Fitting an antibody to the helical surface of a Serratia acyl carrier protein

A helical surface that mixes charged and nonpolar side chains poses a double problem. A binder must cover the nonpolar groups closely enough to exclude water, yet leave each neighbouring polar group either solvated or paired with a partner. The site considered here, on an acyl carrier protein from Serratia, is such a surface, and the binder is an antibody Fv.

The target sequence is MQDKINEILMSCLYCDKHAIAPDKNLFIDLLVDSLALAEIIFSTSECFGFEFTEDDIDMISTVKSLYRIVASKEISMQYIDQI

The starting Fv is VH: EVQLVQSGAEVKKPGSSVKVSCKASGGNNDDYGISWVRQAPGQGLEWMGGYHFLLEEANYAQKFQGRVTITADESTSTAYMELSSLRSEDTAVYYCARESYVDSSSSTRRSSFLDYWGQGTLVTVSS VL: DIQMTQSPSSLSASVGDRVTITCRASQSVRTYLNWYQQKPGKAPKLLIYDASRLQSGVPSRFSGSGSGTDFTLTISSLQPEDFATYYCQQFTMIGSTFGQGTKLEIK

In silico complex, binder last:
């Protein structure tokens, strides 16, 4: 899970893995702008098979916050898969 | 190498509570969990609930919802399970086990499994 | 909650036999199914995860198959150390259920 997210970030931000750490803030440290954020959201949605809600987008801050959103969505998708 | 060490055996009276600890060592990725599984004498395994360290959230089997509380201390890699309103049928060995996750062959979600187990903690409830 | 039912509840077999244990889920669990071995007085040991994947250090005589609701654990040539109780488990991040167990005894 985390490796796939890091690959998305490296691709969208044209950086190497050493720039990506859980405590790095996407906006302050990695300088994500609105176009890069849209690309990150789209690529993450396609990779993991879910859509971000407005509340999910509001929670995006650090790299770890993105890990937590994806993990939380996995739980929601597993409930849907059971039904 | 991952090791899980549990607190020692306990004897409790009906109506009281018990809190069992489980210290994990050997891992440094916080994308894992701790499950609690009990086994009454001569009986099968029963999943009680778990804690996911990345999400900092617990989940519970429906049977135990409202009686069990699972918490953790990230700084010590220790999980705790507290079972309240004890009854004689709560007499069992209580295991903690590490929840690990891998990509599933059948979906984009991850499969979960218990790859490392603690030694077990005997809790005896008697009057 | 998903119910997991194992068959048979107990089994007698001889060293060298091929043994098959089945597990049925009350609804589809895709491949989110694990198998464990437990000997008396010991914690369970993981054998198979994600229906068919062999855990590191587990002998290749153990194999798992199935998806959806019907799953099988197979021991191709039974060894003396394989006499134990076996459990299936459905497990995802939303919760887990164990089967009732299958006791494998020496004939």
């Amino acid at each position: 899970m985390q490796d796939k997210i890091n690959e998305i970030l490296m691709s969208c931000l044209y950086c190497d893995k050493h720039a990506i750490a859980p405590d790095k803030n996407l906006f302050i440290d990695l300088l994500v702008d609105s176009l890069a954020l849209a690309e990150i959201i789209f690529s993450t949605s396609e990779c993991f098979g879910f859509e971000f809600t407005e509340d999910d987008i509001d929670m995006i801050s650090t790299v770890k916050s993105l890990y937590r959103i994806v993990a939380s969505k996995e739980i929601s998708m597993q409930y849907i898969d059971q039904i | 190498e991952v090791q899980l060490v549990q607190s020692g055996a306990e004897v409790k009276k009906p109506g009281s509570s018990v809190k069992v600890s489980c210290k994990a060592s050997g891992g440094n990725n916080d994308d894992y969990g701790i499950s609690w599984v009990r086994q009454a004498p001569g009986q099968g395994l029963e999943w009680m609930g778990g804690y996911h360290f990345l999400l900092e959230e617990a989940n519970y089997a429906q049977k135990f919802q409202g009686r069990v509380t699972i918490t953790a201390d990230e700084s010590t890699s220790t999980a705790y399970m507290e079972l309240s309103s004890l009854r004689s049928e709560d007499t069992a060995v209580y295991y903690c086990a590490r929840e690990s996750y891998v990509d599933s062959s059948s979906s984009t979600r991850r499969s979960s499994f218990l790859d490392y187990w603690g030694q077990g903690t005997l809790v005896t409830v008697s009057s | 909650d998903i119910q997991m039912t194992q068959s048979p509840s107990s089994l007698s077999a001889s060293v060298g036999d091929r043994v098959t244990i089945t597990c049925r889920a009350s609804q589809s669990v895709r491949t989110y199914l694990n198998w464990y071995q437990q000997k008396p007085g010991k914690a369970p040991k993981l054998l198979i995860y994600d229906a068919s994947r062999l855990q590191s250090g587990v002998p290749s005589r153990f194999s798992g198959s199935g998806s959806g609701t019907d799953f099988t654990l197979t021991i191709s040539s039974l060894q003396p150390e394989d006499f134990a109780t076996y459990y299936c488990q459905q497990f995802t991040m939303i919760g887990s259920t164990f089967g009732q167990g299958t006791k494998l005894e020496i004939k």

All structures and binding effects described here come from computation, not from experiment. Binder residues carry the prefix H: for the heavy chain or L: for the light chain, and target residues carry none. Numbering is sequential along each chain and follows no antibody convention.

At the start, H:Leu54 and H:Leu55 of CDR-H2 lie along the target helix running from Lys64 to Ser72. Farther along, H:Arg109 and H:Arg110 of CDR-H3 join L:Met93 and L:Ile94 of CDR-L3 in covering the stretch from Glu74 to Gln82. Salt bridges link H:Asp30 to Lys64, H:Glu56 to Arg68, H:Asp103 to Lys4, H:Arg109 to Asp81 and H:Arg110 to Glu74. Each design below changes the best sequence so far, called the parent, and is compared with it.

The first design changes L:Met93 to Asp, and it is predicted to lose to the parent on binding by a wide margin. The methionine rests against Glu74 and Ile75, while its backbone hydrogen-bonds to Gln78. With aspartate, the complex cannot be modelled reliably. A short carboxylate would plausibly cover Ile75 poorly and repel Glu74, although one substitution cannot separate shape from charge. Methionine stays.

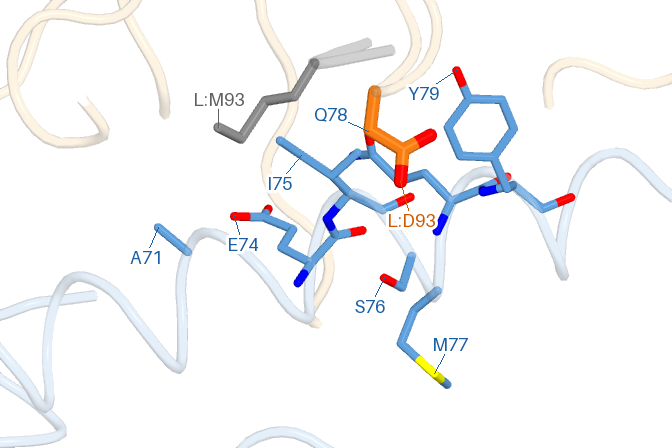
L:Met93 to Asp, laid onto the parent's pose near Glu74, Ile75 and Gln78, with the old side chain gray, the new one orange and target residues blue. Dashes in these pictures mark polar contacts in a single prediction; the text goes by what most predictions agree on, which may be fewer bonds.

Change H:Asp30 to Thr, in CDR-H1, and the Fv is predicted to bind about as well as the parent. The salt bridge to Lys64 disappears, and threonine only grazes Gln2. The ion pair evidently contributes little, perhaps because water solvates both charges nearly as well as they satisfy each other. With no gain, the parent is kept.

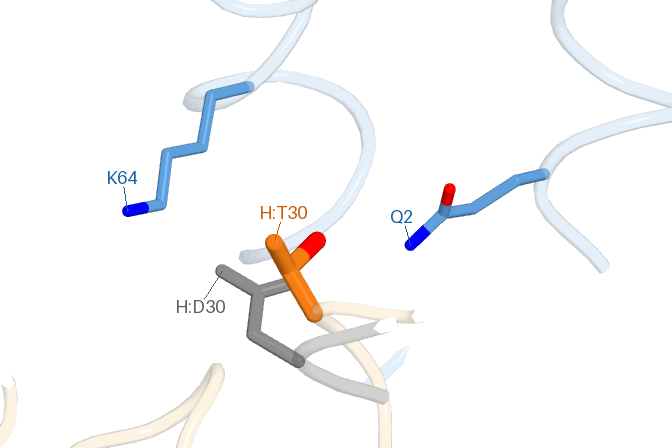
H:Asp30 to Thr, shown with Gln2 and Lys64.

With L:Thr92 changed to Asn, the Fv is expected to hold the target more firmly. Threonine at this CDR-L3 position makes only glancing contact with Gln78 and Gln82, whereas asparagine hydrogen-bonds to both and lies against Gln78. An amide can both donate and accept hydrogen bonds, which makes it a natural partner for glutamine. H:Arg109 also gains a hydrogen bond to the backbone of Phe48, so part of the benefit may be indirect. This design becomes the parent.

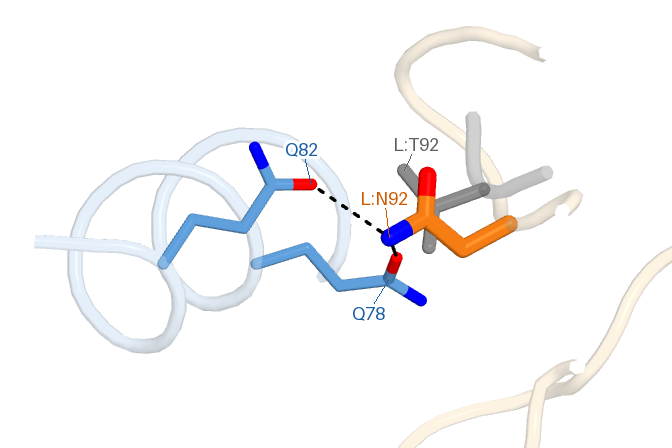
L:Thr92 to Asn, shown with Gln78 and Gln82.

On changing H:His52 to Tyr, the computed affinity rises sharply. Histidine at this CDR-H2 position has no lasting contact with the target, but tyrosine reaches Ala71 and Ile75. These residues lie one helical turn apart and form a small nonpolar patch, and covering it with the larger ring probably accounts for the gain. The new parent carries both H:Tyr52 and L:Asn92.

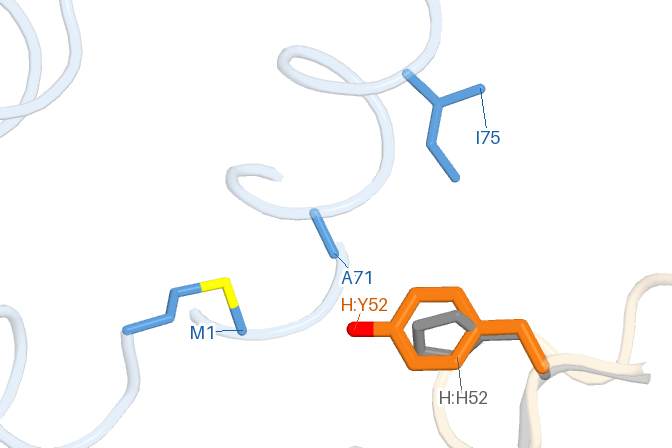
H:His52 to Tyr, shown with Met1, Ala71 and Ile75.

Against this parent, changing H:Leu54 to Arg is expected to cost a great deal of binding. Leucine nestles against Tyr67 and Arg68, and its backbone hydrogen-bonds to Arg68. The arginine design yields no trustworthy arrangement of the two proteins. A likely reason is that it brings a bulky positive group close to Arg68 and Lys64, where the parent offers only hydrocarbon. The change is dropped.

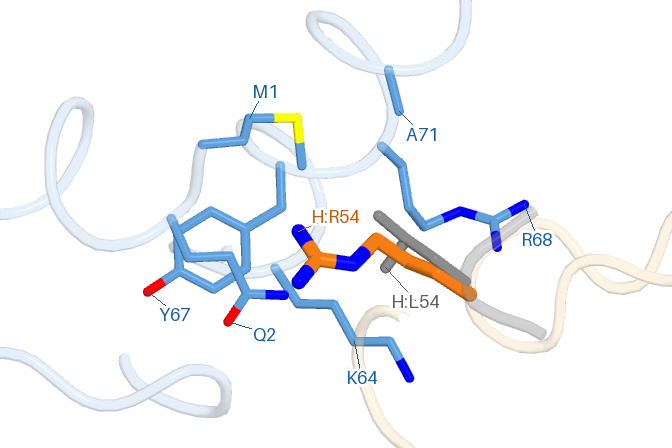
H:Leu54 to Arg, laid onto the parent's pose beside Lys64, Tyr67 and Arg68.

Replace H:Arg109 with Trp and the result is a far weaker predicted binder. In the current parent, this arginine hydrogen-bonds to the backbone of Phe48 and Gly49, in a target loop, and runs alongside Glu74, Met77 and Gln78. No dependable model of the tryptophan complex emerges. A rigid, neutral indole presumably cannot reproduce the reach and hydrogen bonding of a guanidinium group on a flexible chain. Arginine is retained.

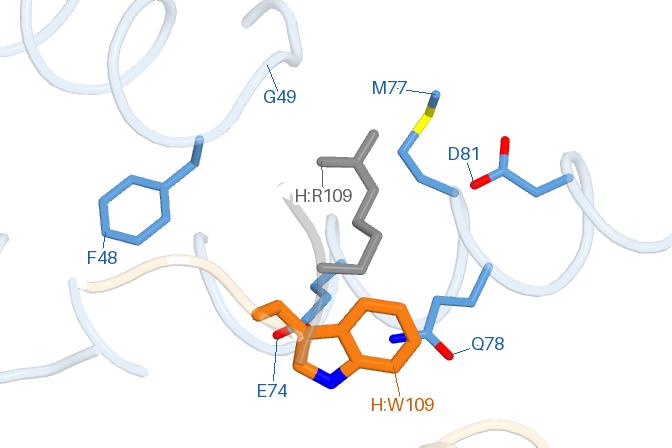
H:Arg109 to Trp, laid onto the parent's pose among Phe48, Gly49, Glu74, Met77 and Gln78.

Carrying the change H:Leu54 to Ile, the Fv should attach less firmly, according to the prediction. Isoleucine keeps leucine's contacts with Tyr67 and Arg68 and adds Met1. Around it, H:Asp31 settles against Met1, H:Arg110 leaves that residue, and H:Asp30 loses its salt bridge to Lys64. Losing that bridge was harmless earlier, so it is an unconvincing explanation by itself. Branching at the beta carbon, next to the backbone, may instead disturb the seating of the loop. Leucine remains.

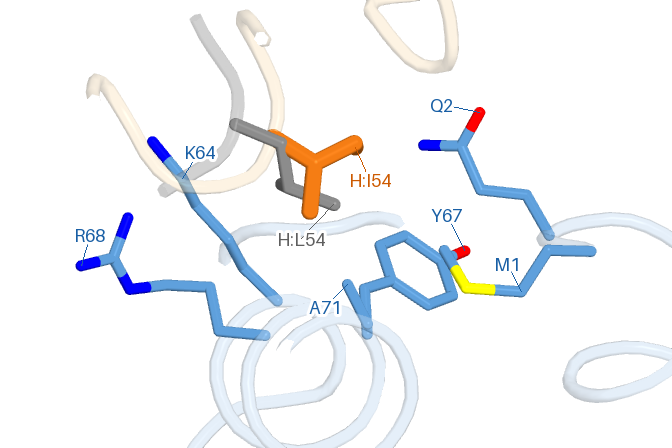
H:Leu54 to Ile, shown with Met1, Lys64, Tyr67 and Arg68.

When H:Asn29 is changed to Asp, the modelled affinity hardly moves. Asparagine at this CDR-H1 position only brushes Gln2, and aspartate has no persistent target contact. The position seems peripheral enough for the added charge to remain in water. The parent is unchanged.

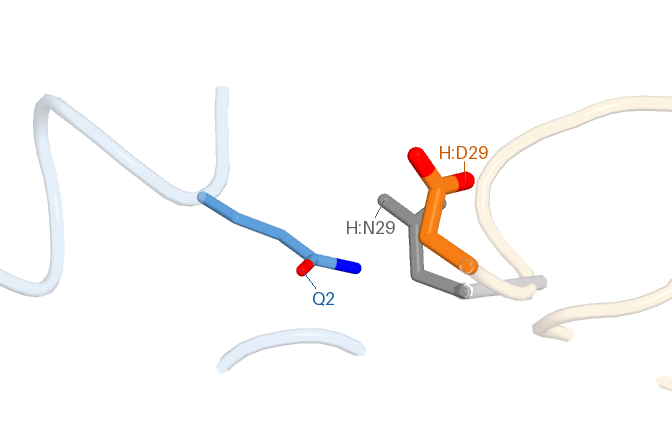
H:Asn29 to Asp, shown with Gln2.

Changing H:Arg109 to Ile leaves the design far behind the parent in predicted binding. As with tryptophan, no reliable bound structure is obtained. Isoleucine is short and has no side-chain donor for the backbone of Phe48 and Gly49. Since a large and a smaller hydrophobic residue both fare badly, nonpolar contact with Met77 and its neighbours appears insufficient without arginine's polar tip. Arginine stays again.

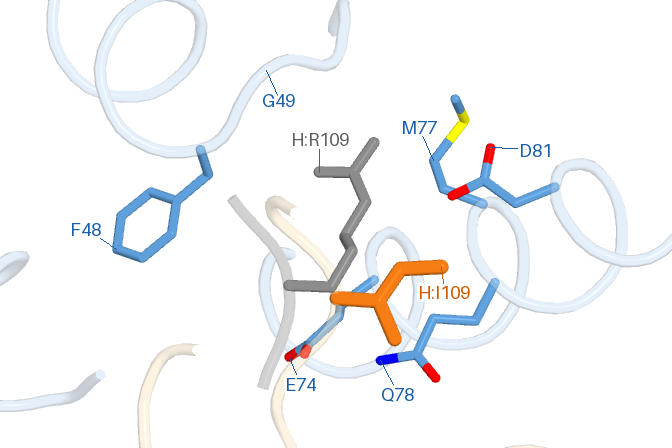
H:Arg109 to Ile, laid onto the parent's pose among Phe48, Gly49, Glu74, Met77 and Gln78.

Change H:Phe113 to Leu, in CDR-H3, and predicted binding ends up much like the parent's. Neither side chain stays in touch with the target. Elsewhere, L:Gln27 gains a hydrogen bond to the backbone of Gln82 while L:Asn92 loses its bond to Gln78, and these small shifts may offset each other. The change is not carried forward.

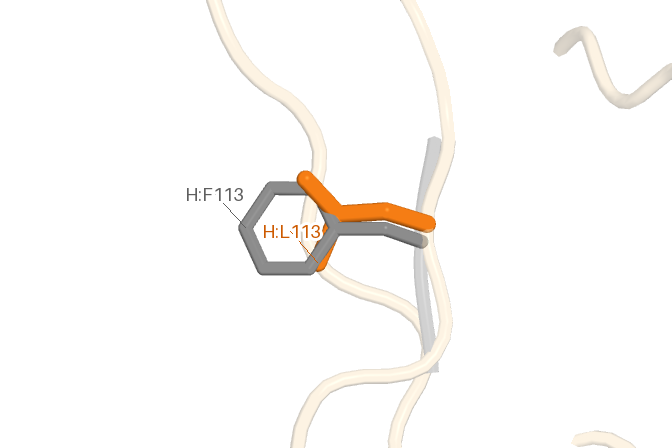
H:Phe113 to Leu, with no target residue close enough to be drawn.

With H:Leu54 changed to Val, the Fv is expected to grip the target less firmly. Valine preserves the contacts with Tyr67 and Arg68 and also touches Met1 and Ala71, while Lys64 exchanges H:Asp30 for H:Glu56 as its salt-bridge partner. The contacts alone do not explain the loss. Valine shares isoleucine's beta branch, however, which supports the inference that shape matters here as well as hydrophobicity. The parent keeps leucine.

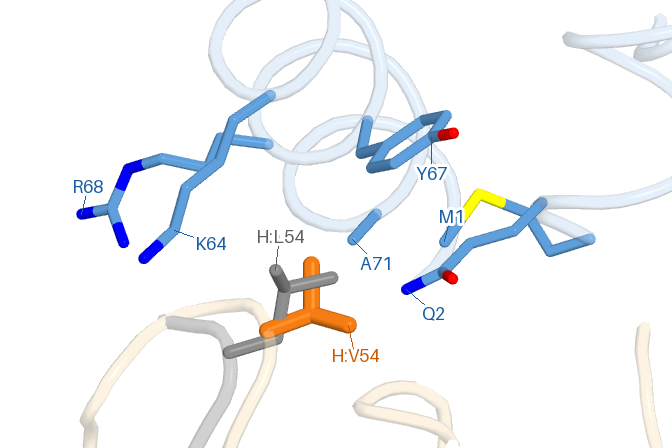
H:Leu54 to Val, shown with Met1, Lys64, Tyr67, Arg68 and Ala71.

Under the change L:Met93 to Leu, the predicted affinity falls steeply. Methionine in this parent lies against Ile75 and Gln78 and retains its backbone hydrogen bond to Gln78, whereas the leucine design cannot be placed on the target with confidence. Leucine is neutral, so the charge of aspartate cannot be the whole story at this position. Both replacements are shorter and branched, suggesting that the space suits methionine's slender, flexible chain. Methionine is kept.

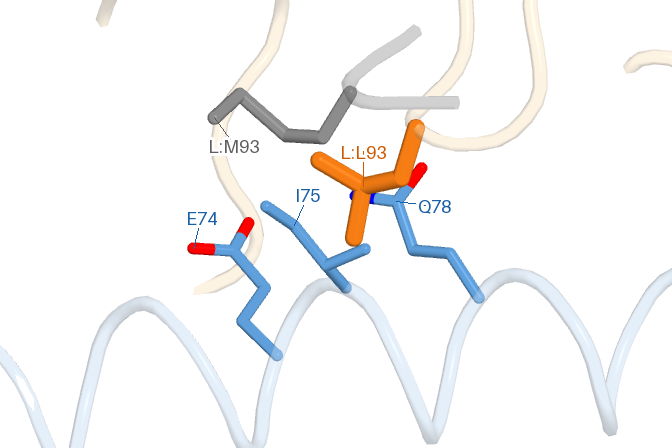
L:Met93 to Leu, laid onto the parent's pose near Glu74, Ile75 and Gln78.

Set against the parent, changing H:Leu54 to Met gives a tie in computed binding. Methionine reproduces leucine's packing against Tyr67 and Arg68, along with the backbone hydrogen bond. Both residues are nonpolar and lack a beta branch, a combination that distinguishes them from arginine, isoleucine and valine. Methionine is thus a reasonable alternative, but the parent stands.

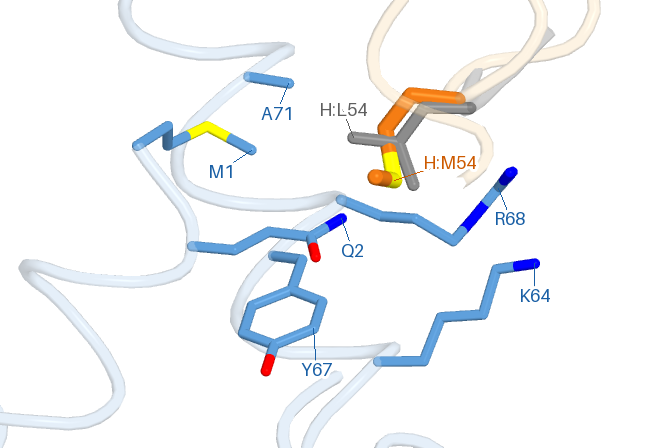
H:Leu54 to Met, shown with Tyr67, Arg68 and Ala71.

Exchange H:Asn29 for Ser and the design is computed to bind much as the parent does. Serine skims Gln2 just as asparagine does. Together with the aspartate result, this suggests that small polar residues are interchangeable at this edge of the interface. Asparagine remains.

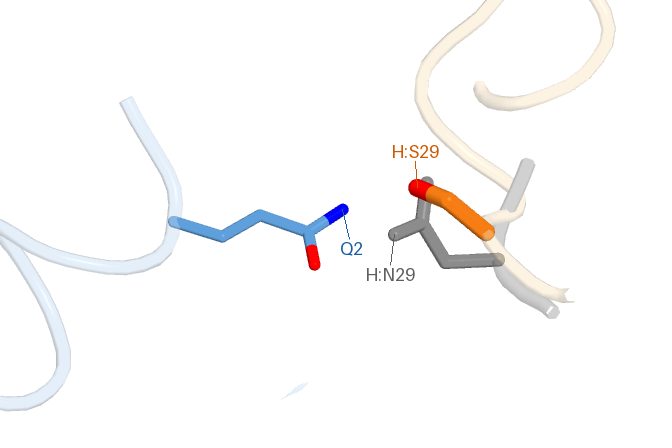
H:Asn29 to Ser, shown with Gln2.

Bearing the change H:Asp31 to Tyr, the Fv is predicted to attach far less firmly. This CDR-H1 aspartate has only slight contact with Met1 and Gln2, yet the tyrosine design gives no credible complex. Such faint contacts do not account for so large an effect. The ring might crowd the target's amino terminus, or the aspartate might supply something that tyrosine lacks. The change is discarded.

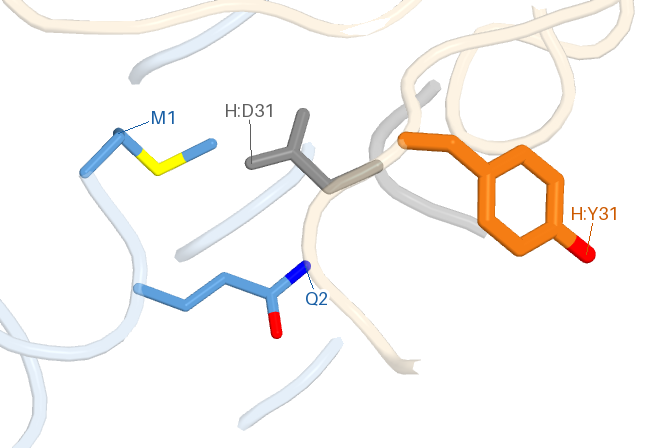
H:Asp31 to Tyr, shown with Met1 and Gln2.

On changing H:Asp31 to Ala, the computed affinity drops sharply, and again the bound structure is too uncertain to interpret. Alanine is small, so crowding cannot explain both results. The common factor is loss of the carboxylate, which may help shape the loop or be attracted to positive charge near the target's amino terminus. Neither idea is established by the contacts. Aspartate is retained.

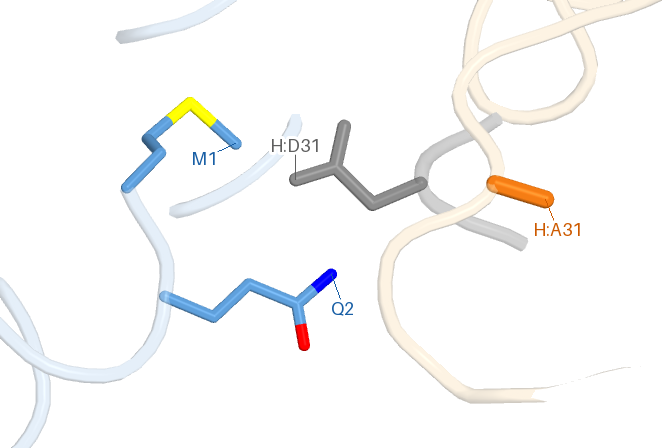
H:Asp31 to Ala, laid onto the parent's pose near Met1 and Gln2.

Compared with the parent, the design changing H:Leu55 to Thr is predicted to bind more weakly. Leucine spans Arg68, Ala71 and Ser72, while the shorter, more polar threonine reaches only Ala71. L:Asn92 also loses its packing and hydrogen bond with Gln78. Reduced coverage of the helix is the simplest explanation, possibly compounded by a shift across the interface. Leucine stays.

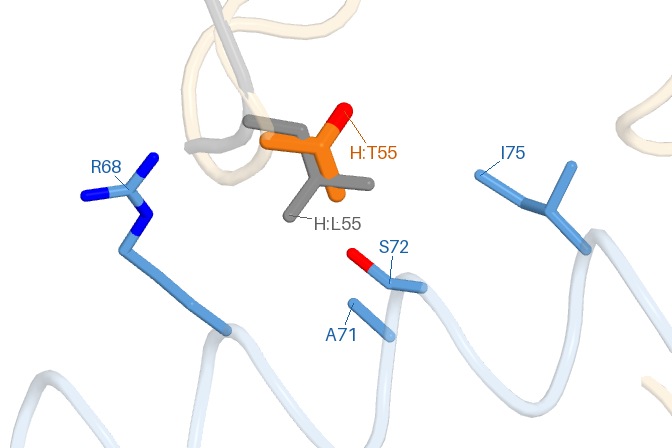
H:Leu55 to Thr, shown with Arg68, Ala71 and Ser72.

Change H:Asp30 to Glu and the Fv ends up with about the same predicted affinity as the parent. The longer acid keeps the salt bridge to Lys64, and the backbone of neighbouring H:Asn29 gains a hydrogen bond to Gln2. Since neither removing the acid nor lengthening it makes much difference, this position appears permissive. The parent is kept.

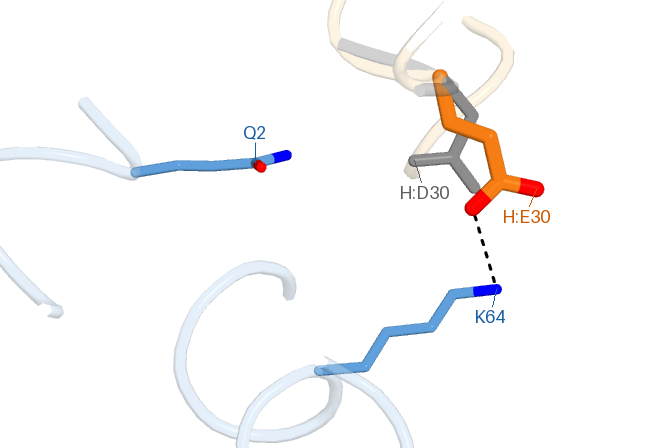
H:Asp30 to Glu, shown with Gln2 and Lys64.

The best design overall therefore carries two changes, L:Thr92 to Asn and H:His52 to Tyr. Its interface is modelled with confidence, and it is predicted to bind far better than the starting Fv.

Its sequence is VH: EVQLVQSGAEVKKPGSSVKVSCKASGGNNDDYGISWVRQAPGQGLEWMGGYYFLLEEANYAQKFQGRVTITADESTSTAYMELSSLRSEDTAVYYCARESYVDSSSSTRRSSFLDYWGQGTLVTVSS VL: DIQMTQSPSSLSASVGDRVTITCRASQSVRTYLNWYQQKPGKAPKLLIYDASRLQSGVPSRFSGSGSGTDFTLTISSLQPEDFATYYCQQFNMIGSTFGQGTKLEIK

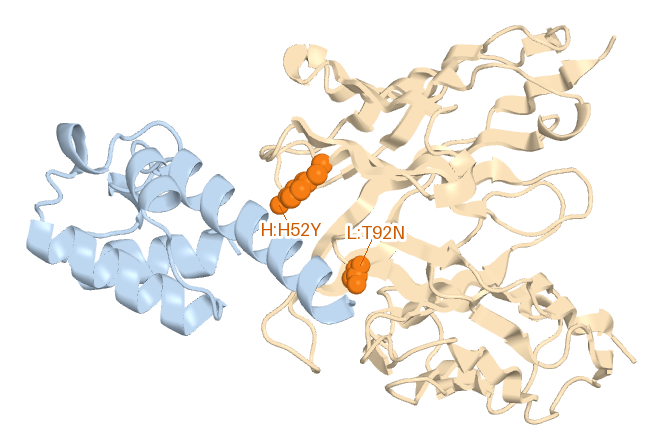
The whole final complex, with the target pale blue, the binder pale orange and the side chains that differ from the start as orange spheres.

For this target, the predictions favor close nonpolar coverage of the helix from Tyr67 to Ile75, flanked by well-placed hydrogen bonds. They favor tyrosine at H:52 over Ala71 and Ile75, leucine or methionine at H:54 against Tyr67 and Arg68, and leucine at H:55 along Arg68, Ala71 and Ser72. Toward the target's carboxyl terminus, they favor methionine's flexible chain at L:93 beside Ile75 and an amide at L:92 to meet Gln78 and Gln82. Arginine is preferred at H:109, where it reaches the backbone of Phe48 and Gly49, and aspartate at H:31, for reasons its contacts leave unclear. H:Glu56, H:Asp103, H:Arg110 and L:Ile94 also belong to the modelled interface, but their importance is untested.

The same predictions argue against positive charge or beta branching at H:54, a short polar residue at H:55, shorter branched residues at L:93, hydrophobic replacements at H:109 and removal of the acid at H:31. Positions H:29, H:30 and H:113 tolerate the changes tried but offer no predicted gain. The computed gains come where a side chain that scarcely meets the target gives way to one that reaches it with matching chemistry.